A tryptophan on a strand near the start of the chain was the most distinctive residue of this site, which also took in nearby loops and the chain's far end. The target was a cupin domain-containing protein from unclassified Leptolyngbyaceae, possibly just one domain of it, and the binder was a nanobody. Every structure and outcome here came from computational prediction, not from an experiment.

Target sequence: MTVTWVEVTVGAQQQPHQHEPEQVYVLITGKGQMRVGDEAKEVAAGDLIYIPPQALHSIENTGDEVLSYISATTPAFDFKAFYDGAIYKLLT

Starting nanobody: QVQLVESGGGLVQAGGSLRLSCAASGSIGKILEMGWYRQAPGKQRELVAAITENGIRIYADSVKGRFTLSRDNAKNTVYLQMNSLKPEDTAVYYCNVYSDGDYWGQGTQVTVSS

Co-folded model of the target and the binder:
């Protein structure tokens, strides 16, 4: 299992992307709009979001403070091995 | 051609601090991501911290709160401020830049003694 801390600055968004490992996000600060597949929902600190394998997903910071979350991914992965070098590249 | 110049590694006692820097130069396309990975002997390379051009920052759980990634956009340079260093942080630290390709520095040794 790989665990990372992610920060999304005010007004920024994670581009839509997908990958074979499944994930959960646990929101720590801020609020945003989360998309998983065809579903969209407002999310805030304290929320848990499950992302199934290969589900297209993205999160946008819609609040006025940094949006931060913990990402836990199974199985464990090296970003370079799974994402071909970058988080950014997953969306294309 | 892209060139990455890393500096700032070395030997430090536990509880100490180091600041790594990595400057990207040459014919690089739009930089989409910059960051640091590390590899200890006998272990797989792991993410330490990365920052994307669209405002996302990522830290490994093991370094959150102790390491701070920052970027000087004018110089295409990323810095890793490493505080409260532990022996477990001992590794070769590699700068990574993603743009029109995936580029790696030569690595810089960080050794934390107890």
């Amino acid at each position: 299992m790989t665990v990372t801390w992610v920060e999304v600055t005010v007004g920024a968004q994670q581009q839509p992307h997908q990958h074979e490992p499944e994930q959960v996000y646990v929101l720590i600060t801020g609020k945003g709009q989360m998309r998983v597949g065809d579903e969209a929902k407002e999310v805030a600190a304290g929320d848990l979001i499950y992302i199934p394998p290969q589900a297209l997903h993205s999160i946008e910071n819609t609040g006025d403070e940094v949006l931060s979350y913990i990402s836990a991914t199974t199985p464990a992965f090296d970003f370079k091995a799974f994402y071909d070098g970058a988080i950014y590249k997953l969306l294309t | 051609q892209v060139q990455l110049v890393e500096s700032g590694g070395g030997l430090v006692q536990a509880g100490g601090s180091l600041r790594l820097s990595c400057a990207a130069s040459g014919s690089i396309g739009k930089i989409l991501e910059m960051g640091w990975y590390r590899q200890a002997p006998g272990k797989q390379r792991e993410l330490v911290a990365a920052i994307t051009e669209n405002g996302i920052r990522i830290y490994a759980d093991s370094v959150k709160g102790r390491f701070t990634l920052s970027r000087d956009n004018a110089k295409n340079t990323v810095y890793l401020q490493m505080n409260s260093l532990k022996p477990e942080d001992t590794a070769v630290y590699y700068c990574n830049v993603y743009s029109d390709g995936d580029y790696w520095g030569q690595g810089t040794q960080v050794t934390v003694s107890s």

Numbering runs sequentially along each chain, not by an antibody scheme. Each trial made swaps in the template, the best nanobody so far.

At the start, the binder's CDR2 lay along the target's strand, with Gly55, Arg57 and Tyr59 making backbone hydrogen bonds to target Thr9, Glu7 and Trp5, respectively. Binder Arg45 and Asp102 formed salt bridges with target Asp78 and Lys80.

Upon E53V, I56T and D102T, the complex was predicted to form less readily. Position 53 had no steady contact either way. In CDR2, Ile56 had rested against target Gln14, whereas the smaller threonine only grazed that region. In CDR3, Asp102 and Asn96 both lost their bonds to target Lys80. Binder Glu33 gained a hydrogen bond to target Tyr88, apparently too little to compensate.

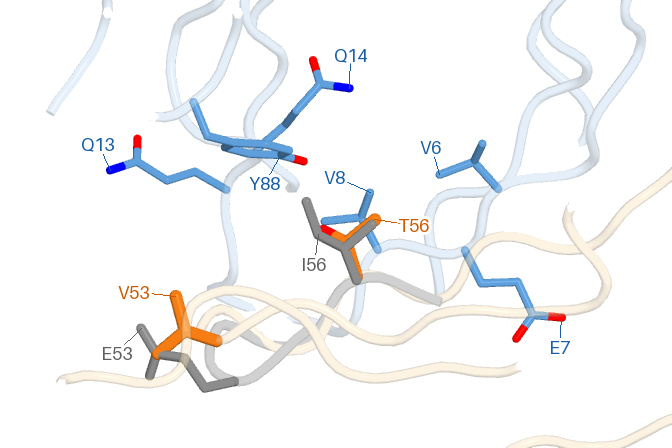
I56T and E53V near target Val6, Gln14 and Tyr88, with old side chains gray, new ones orange and target residues blue. Here and below, any dashes link polar atoms that lie close in one sampled model; the text goes by what most predictions agree on, which may be fewer bonds.

R57H with G101S was likely a wash. Histidine gave up the arginine's salt bridge to target Glu7 but kept the backbone hydrogen bond, suggesting that the bridge was dispensable. Position 101 in CDR3 made no steady contact before or after.

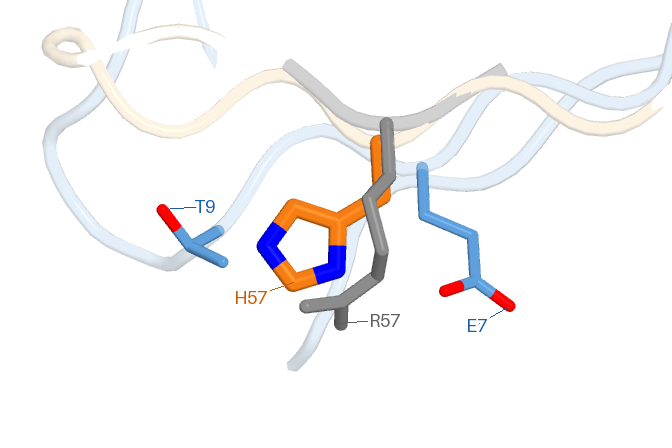
R57H beside target Glu7 and Thr9.

Against the template, L32F, E53L and G55R gave weaker predicted binding. In CDR1, phenylalanine lost the leucine's contact with target Tyr88, while position 53 stayed uninvolved. Arg55 lost the hydrogen bonds to target Thr9. Glycine can adopt backbone angles that other residues find costly, which may have mattered there.

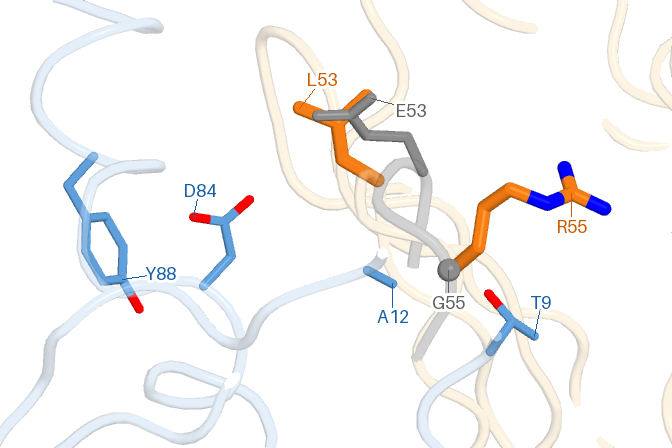
G55R and E53L with target Thr9, Ala12, Asp84 and Tyr88.

With L32I, R57K and I58L, the modelled complex formed less readily. Ile32 no longer reached target Tyr88. Lys57 kept the backbone bond to target Glu7 but, despite its charge, made no salt bridge. Leu58 stayed against target Thr4 and Val6 while losing Phe79. Thinner hydrophobic contact was a plausible cause.

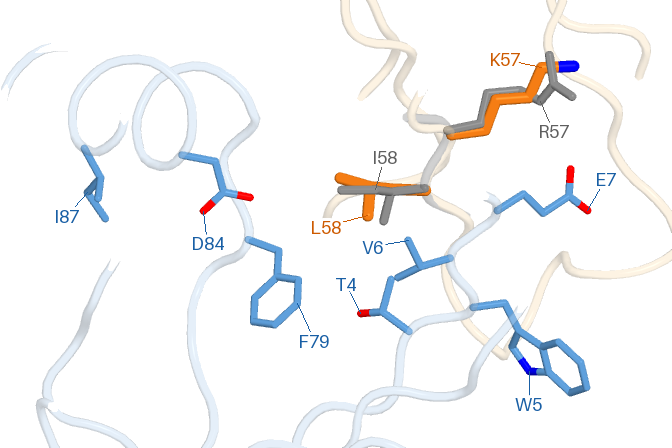
I58L and R57K with target Thr4, Val6, Glu7 and Phe79.

L32Y, E53N and I58P together probably made no difference. Tyr32 traded target Tyr88 for Leu91, Pro58 traded target Thr4, Val6 and Phe79 for Tyr83, and Asn53 made no steady contact. The new contacts may have offset the lost ones.

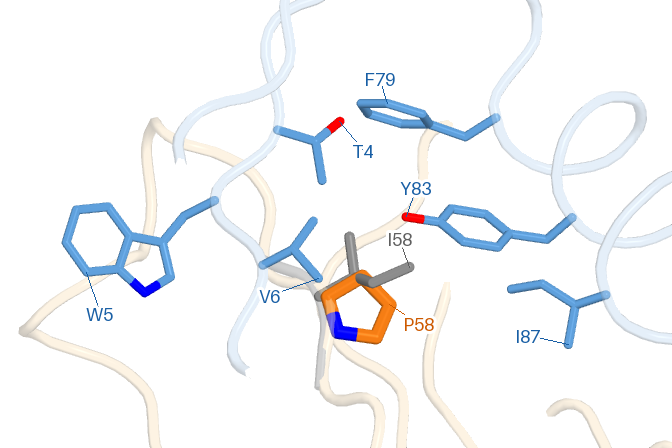
I58P among target Thr4, Val6, Phe79 and Tyr83.

Next to the template, G55V, Y59D and Y98W were predicted to bind far more weakly. The variant could not be placed reliably, so its contacts were unknown. Gly55 and Tyr59 had both bonded to the target's backbone, and valine and aspartate might have disturbed that pairing. Tyr98 in CDR3 had only brushed target Asp84.

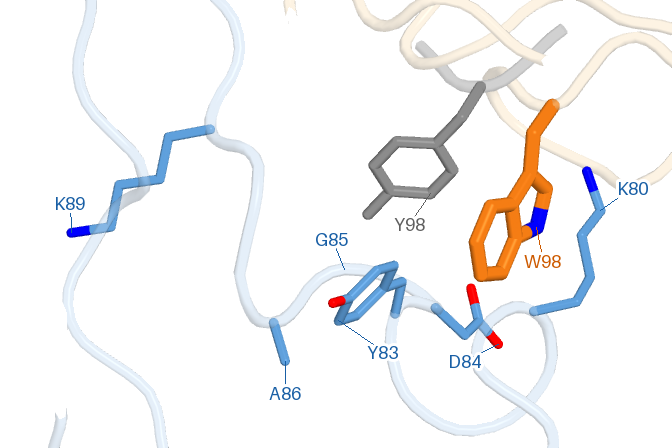
Y98W near target Tyr83, Asp84, Gly85 and Ala86.

Upon R57H and I58L, the complex was expected to form as readily as before. His57 again held the backbone of target Glu7 without a salt bridge. Leu58 gave up the isoleucine's close packing and only skimmed target Trp5, Val6 and Asp84. The contacts did not explain why this cost nothing.

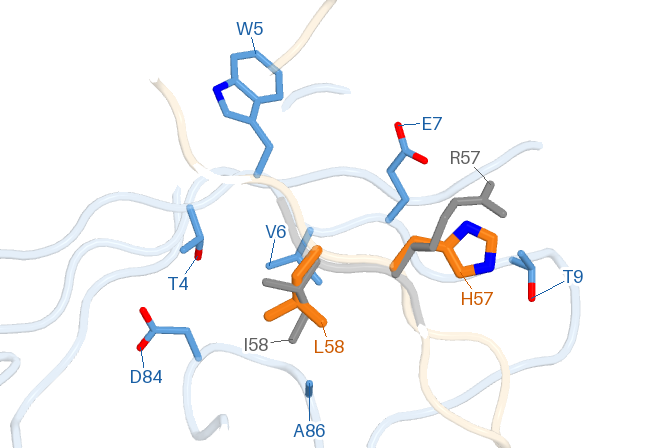
I58L and R57H with target Trp5, Val6, Glu7 and Asp84.

N54D with I56Y was likely a setback. Tyr56 kept target Gln14, added Val6 and Val8, and hydrogen-bonded to Tyr69. Asp54, however, lost the asparagine's bond to the backbone of target Gln13. Asparagine can donate a hydrogen bond and charged aspartate cannot, a possible explanation, though the bulky tyrosine may also have carried a cost.

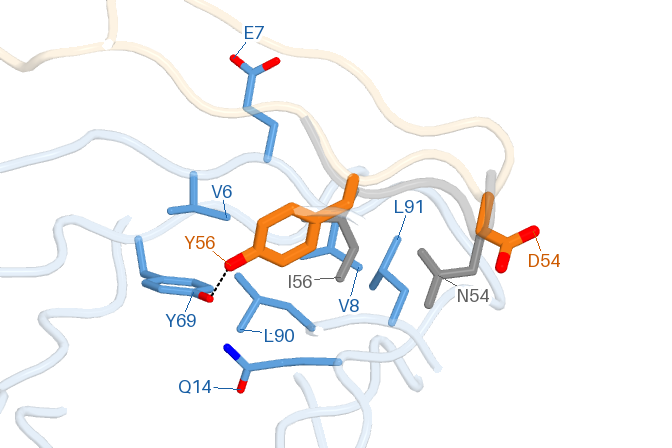
I56Y and N54D with target Val6, Val8, Gln14 and Tyr69.

Compared with the template, R57H, Y59W and D102T gave stronger predicted binding. Trp59 kept the tyrosine's backbone bond and also lay against target Trp5 and Glu7, as its broader ring system is suited to do. His57 kept only its backbone bond, and Thr102 and Asn96 lost hold of target Lys80. The added packing was the likeliest source of the gain, although no variant isolated it. All three swaps entered the template.

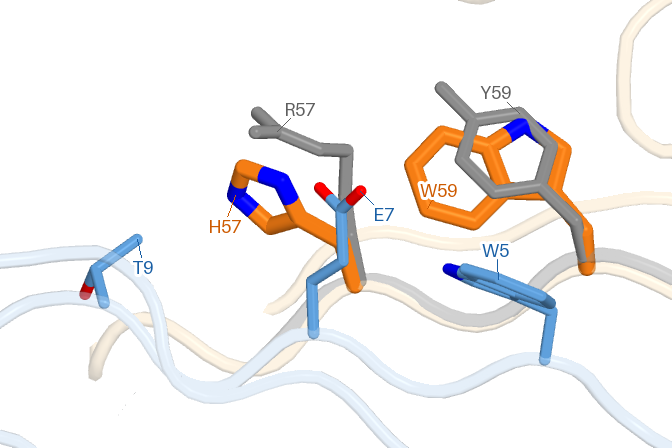
R57H and Y59W with target Trp5, Glu7 and Thr9.

After N96L and G101S, the complex was predicted to form more readily. Asn96 had by now been only grazing target Gly85, whereas leucine settled against Gly85 and Ala86, small residues that let a side chain come close. Binder Ala50 and Thr52 also gained contact with target Ile87. Ser101 still had no steady partner, which pointed toward position 96 without proving it. Both swaps were kept.

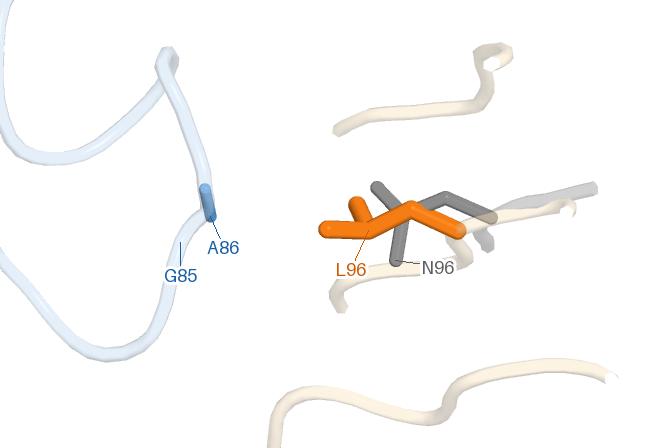
N96L beside target Gly85 and Ala86.

G29S, I58L and L96R together were likely an improvement. Arg96 replaced the leucine's packing with a hydrogen bond to the backbone of target Gly85, as binder Tyr37 lost its own bond there. Leu58 kept target Thr4, Val6 and Ile87 and added Tyr88, while Ser29 in CDR1 had no steady contact.

Neighbouring contacts shifted too. Binder Leu47 met target Leu91, Ile56 met Tyr88 and Asn54 regained the Gln13 backbone, while binder Leu32 and Ala50 lost target Tyr88 and Ile87. I58L had brought no gain in earlier combinations, so any benefit probably depended on context. This variant became the template.

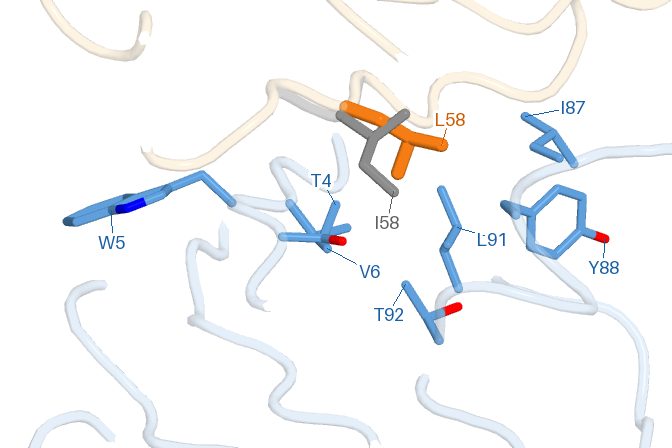
I58L among target Thr4, Val6, Ile87 and Tyr88.

Set against that template, I56R and Y98D were far weaker in the prediction, and no dependable binding arrangement emerged. Ile56 had nestled against target Gln14 and Tyr88, and Tyr98 against Gly85 and Ala86. Putting charges into these packed positions may have been the trouble.

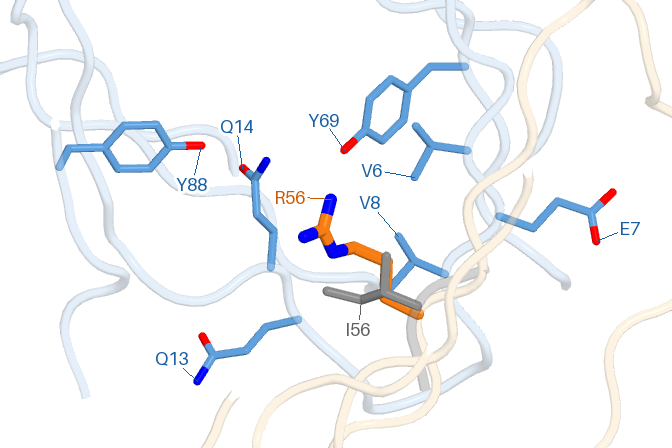
I56R with target Val6, Val8, Gln14 and Tyr88.

Upon N54S and W59Y, the computed complex formed less readily. The shorter Ser54 lost the bond to the backbone of target Gln13. Tyr59 kept its backbone bond but lost the packing against target Trp5 and Glu7. This fitted a role for the larger ring, though either swap could have been responsible.

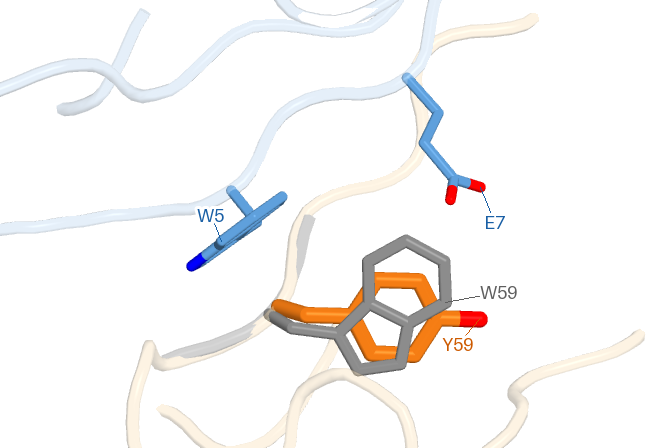
W59Y beside target Trp5 and Glu7.

I56T, H57E and Y98R were likely a large setback. The binder moved to a different pose, in which none of these positions had a steady contact. Glu57 might have been repelled by target Glu7, while the other swaps removed side chains that had lain against target Gln14, Tyr88, Gly85 and Ala86.

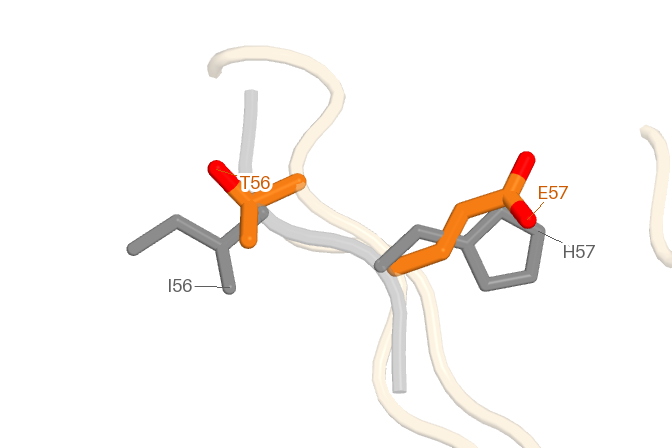
I56T and H57E, with the old binder laid onto the new pose and no target residue close enough to draw.

Relative to the template, E33K, I56H and W59L gave much weaker predicted binding, with no trustworthy placement. In CDR1, Glu33 had touched target Ala86 and Ile87 and hydrogen-bonded to the Ile87 backbone. Lysine cannot accept such a bond, and the other swaps probably disturbed packing against target Tyr88 and Trp5.

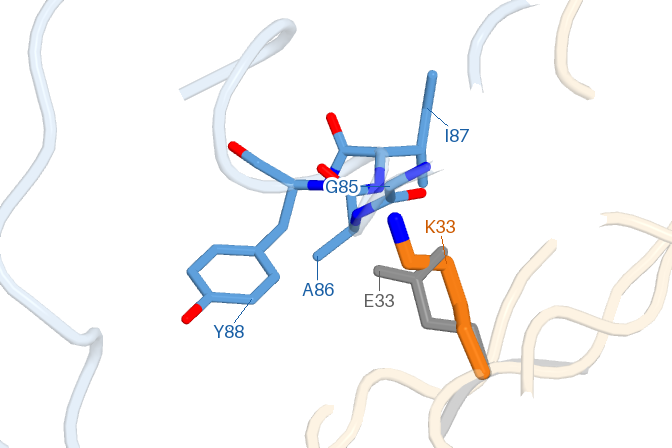
E33K near target Ala86, Ile87 and Tyr88, with the variant laid onto the earlier design's pose.

With H57K, W59L and S101N, the complex was expected to form less readily. Positions 57 and 59 kept their backbone bonds, but leucine lost the tryptophan's packing against target Trp5 and Glu7. Binder Lys64 lost its salt bridge to Glu7 and Asn101 lost a faint touch on target Asp84, while binder Arg45 gained target Tyr83. Backbone pairing alone seemed insufficient to match the template.

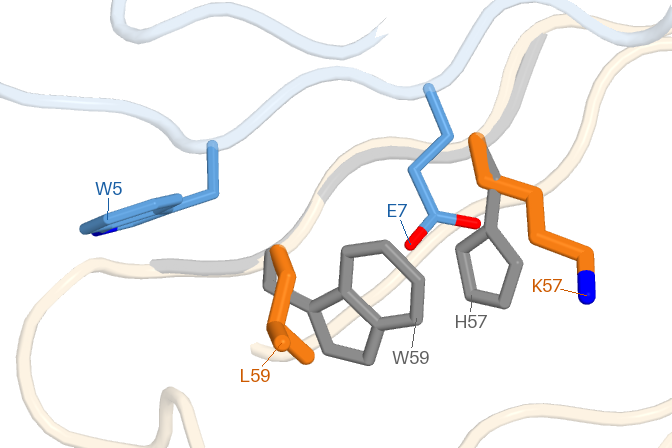
H57K and W59L with target Trp5 and Glu7.

H57R with L58P was probably a step back. Arg57 kept the backbone bond to target Glu7 without recovering the salt bridge. Pro58 merely brushed the strand, losing the leucine's contact with target Ile87 and Tyr88. Binder Ile56 also lost Tyr88, Thr102 lost a bond to target Asp84, and Glu33 shifted from Ile87 to Tyr88. Proline had been tolerated earlier, but here it displaced a leucine that bridged strand and helix.

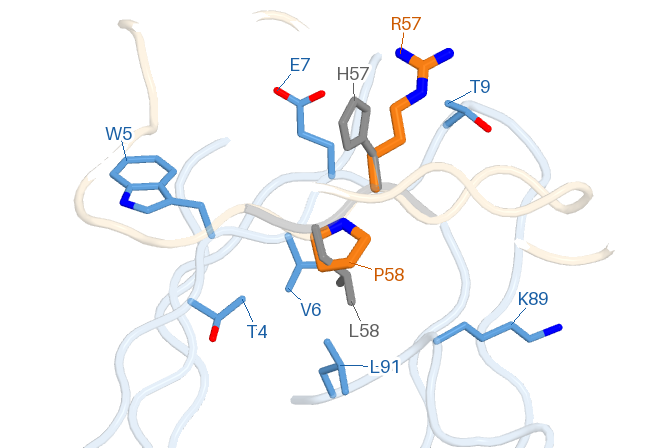
L58P and H57R with target Thr4, Trp5, Val6 and Glu7.

Versus the template, H57W and W59A were predicted to be far weaker, and the binder found no convincing position. Alanine removed the ring that had covered target Trp5 and Glu7, and a bulky Trp57 may have crowded the strand pairing.

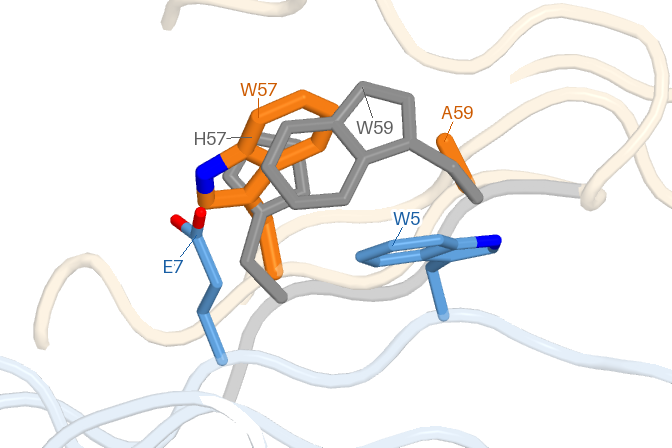
H57W and W59A near target Trp5 and Glu7, with the variant laid onto the earlier design's pose.

The best design overall carried G29S, R57H, I58L, Y59W, N96R, G101S and D102T. It was predicted to bind far better than the start, with a confidently modelled interface.

Final nanobody: QVQLVESGGGLVQAGGSLRLSCAASGSISKILEMGWYRQAPGKQRELVAAITENGIHLWADSVKGRFTLSRDNAKNTVYLQMNSLKPEDTAVYYCRVYSDSTYWGQGTQVTVSS

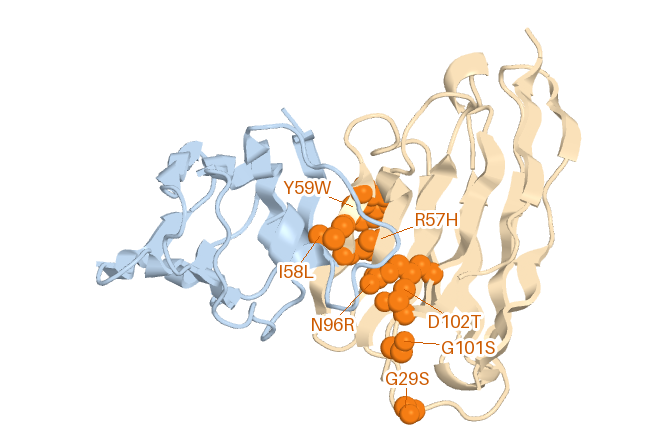
The whole final complex, with the target pale blue, the binder pale orange and side chains that differ from the start as orange spheres.

Since swaps always came in groups, preferences at single positions remained inferences. The predictions favored a CDR2 paired backbone to backbone with target Trp5, Glu7 and Thr9. They favored binder Asn54 bonding to target Gln13, glycine at 55, and aliphatic side chains at 56 and 58 reaching target Tyr88. Histidine sufficed at 57, while tryptophan at 59 covered target Trp5 alongside framework Asp61 and Lys64.

On the target's stretch from Asp84 to Ile87, they favored binder Glu33, Arg96 and Thr102 as hydrogen-bonding partners and Tyr98 for packing. The starting salt bridges from binder positions 57 and 102 appeared expendable. The changes to avoid, on these predictions, were replacing binder Asn54, Gly55, Ile56 or Tyr98, shrinking Trp59, reversing the charge at 33, putting glutamate or tryptophan at 57, and exchanging the bridging Leu58 for proline.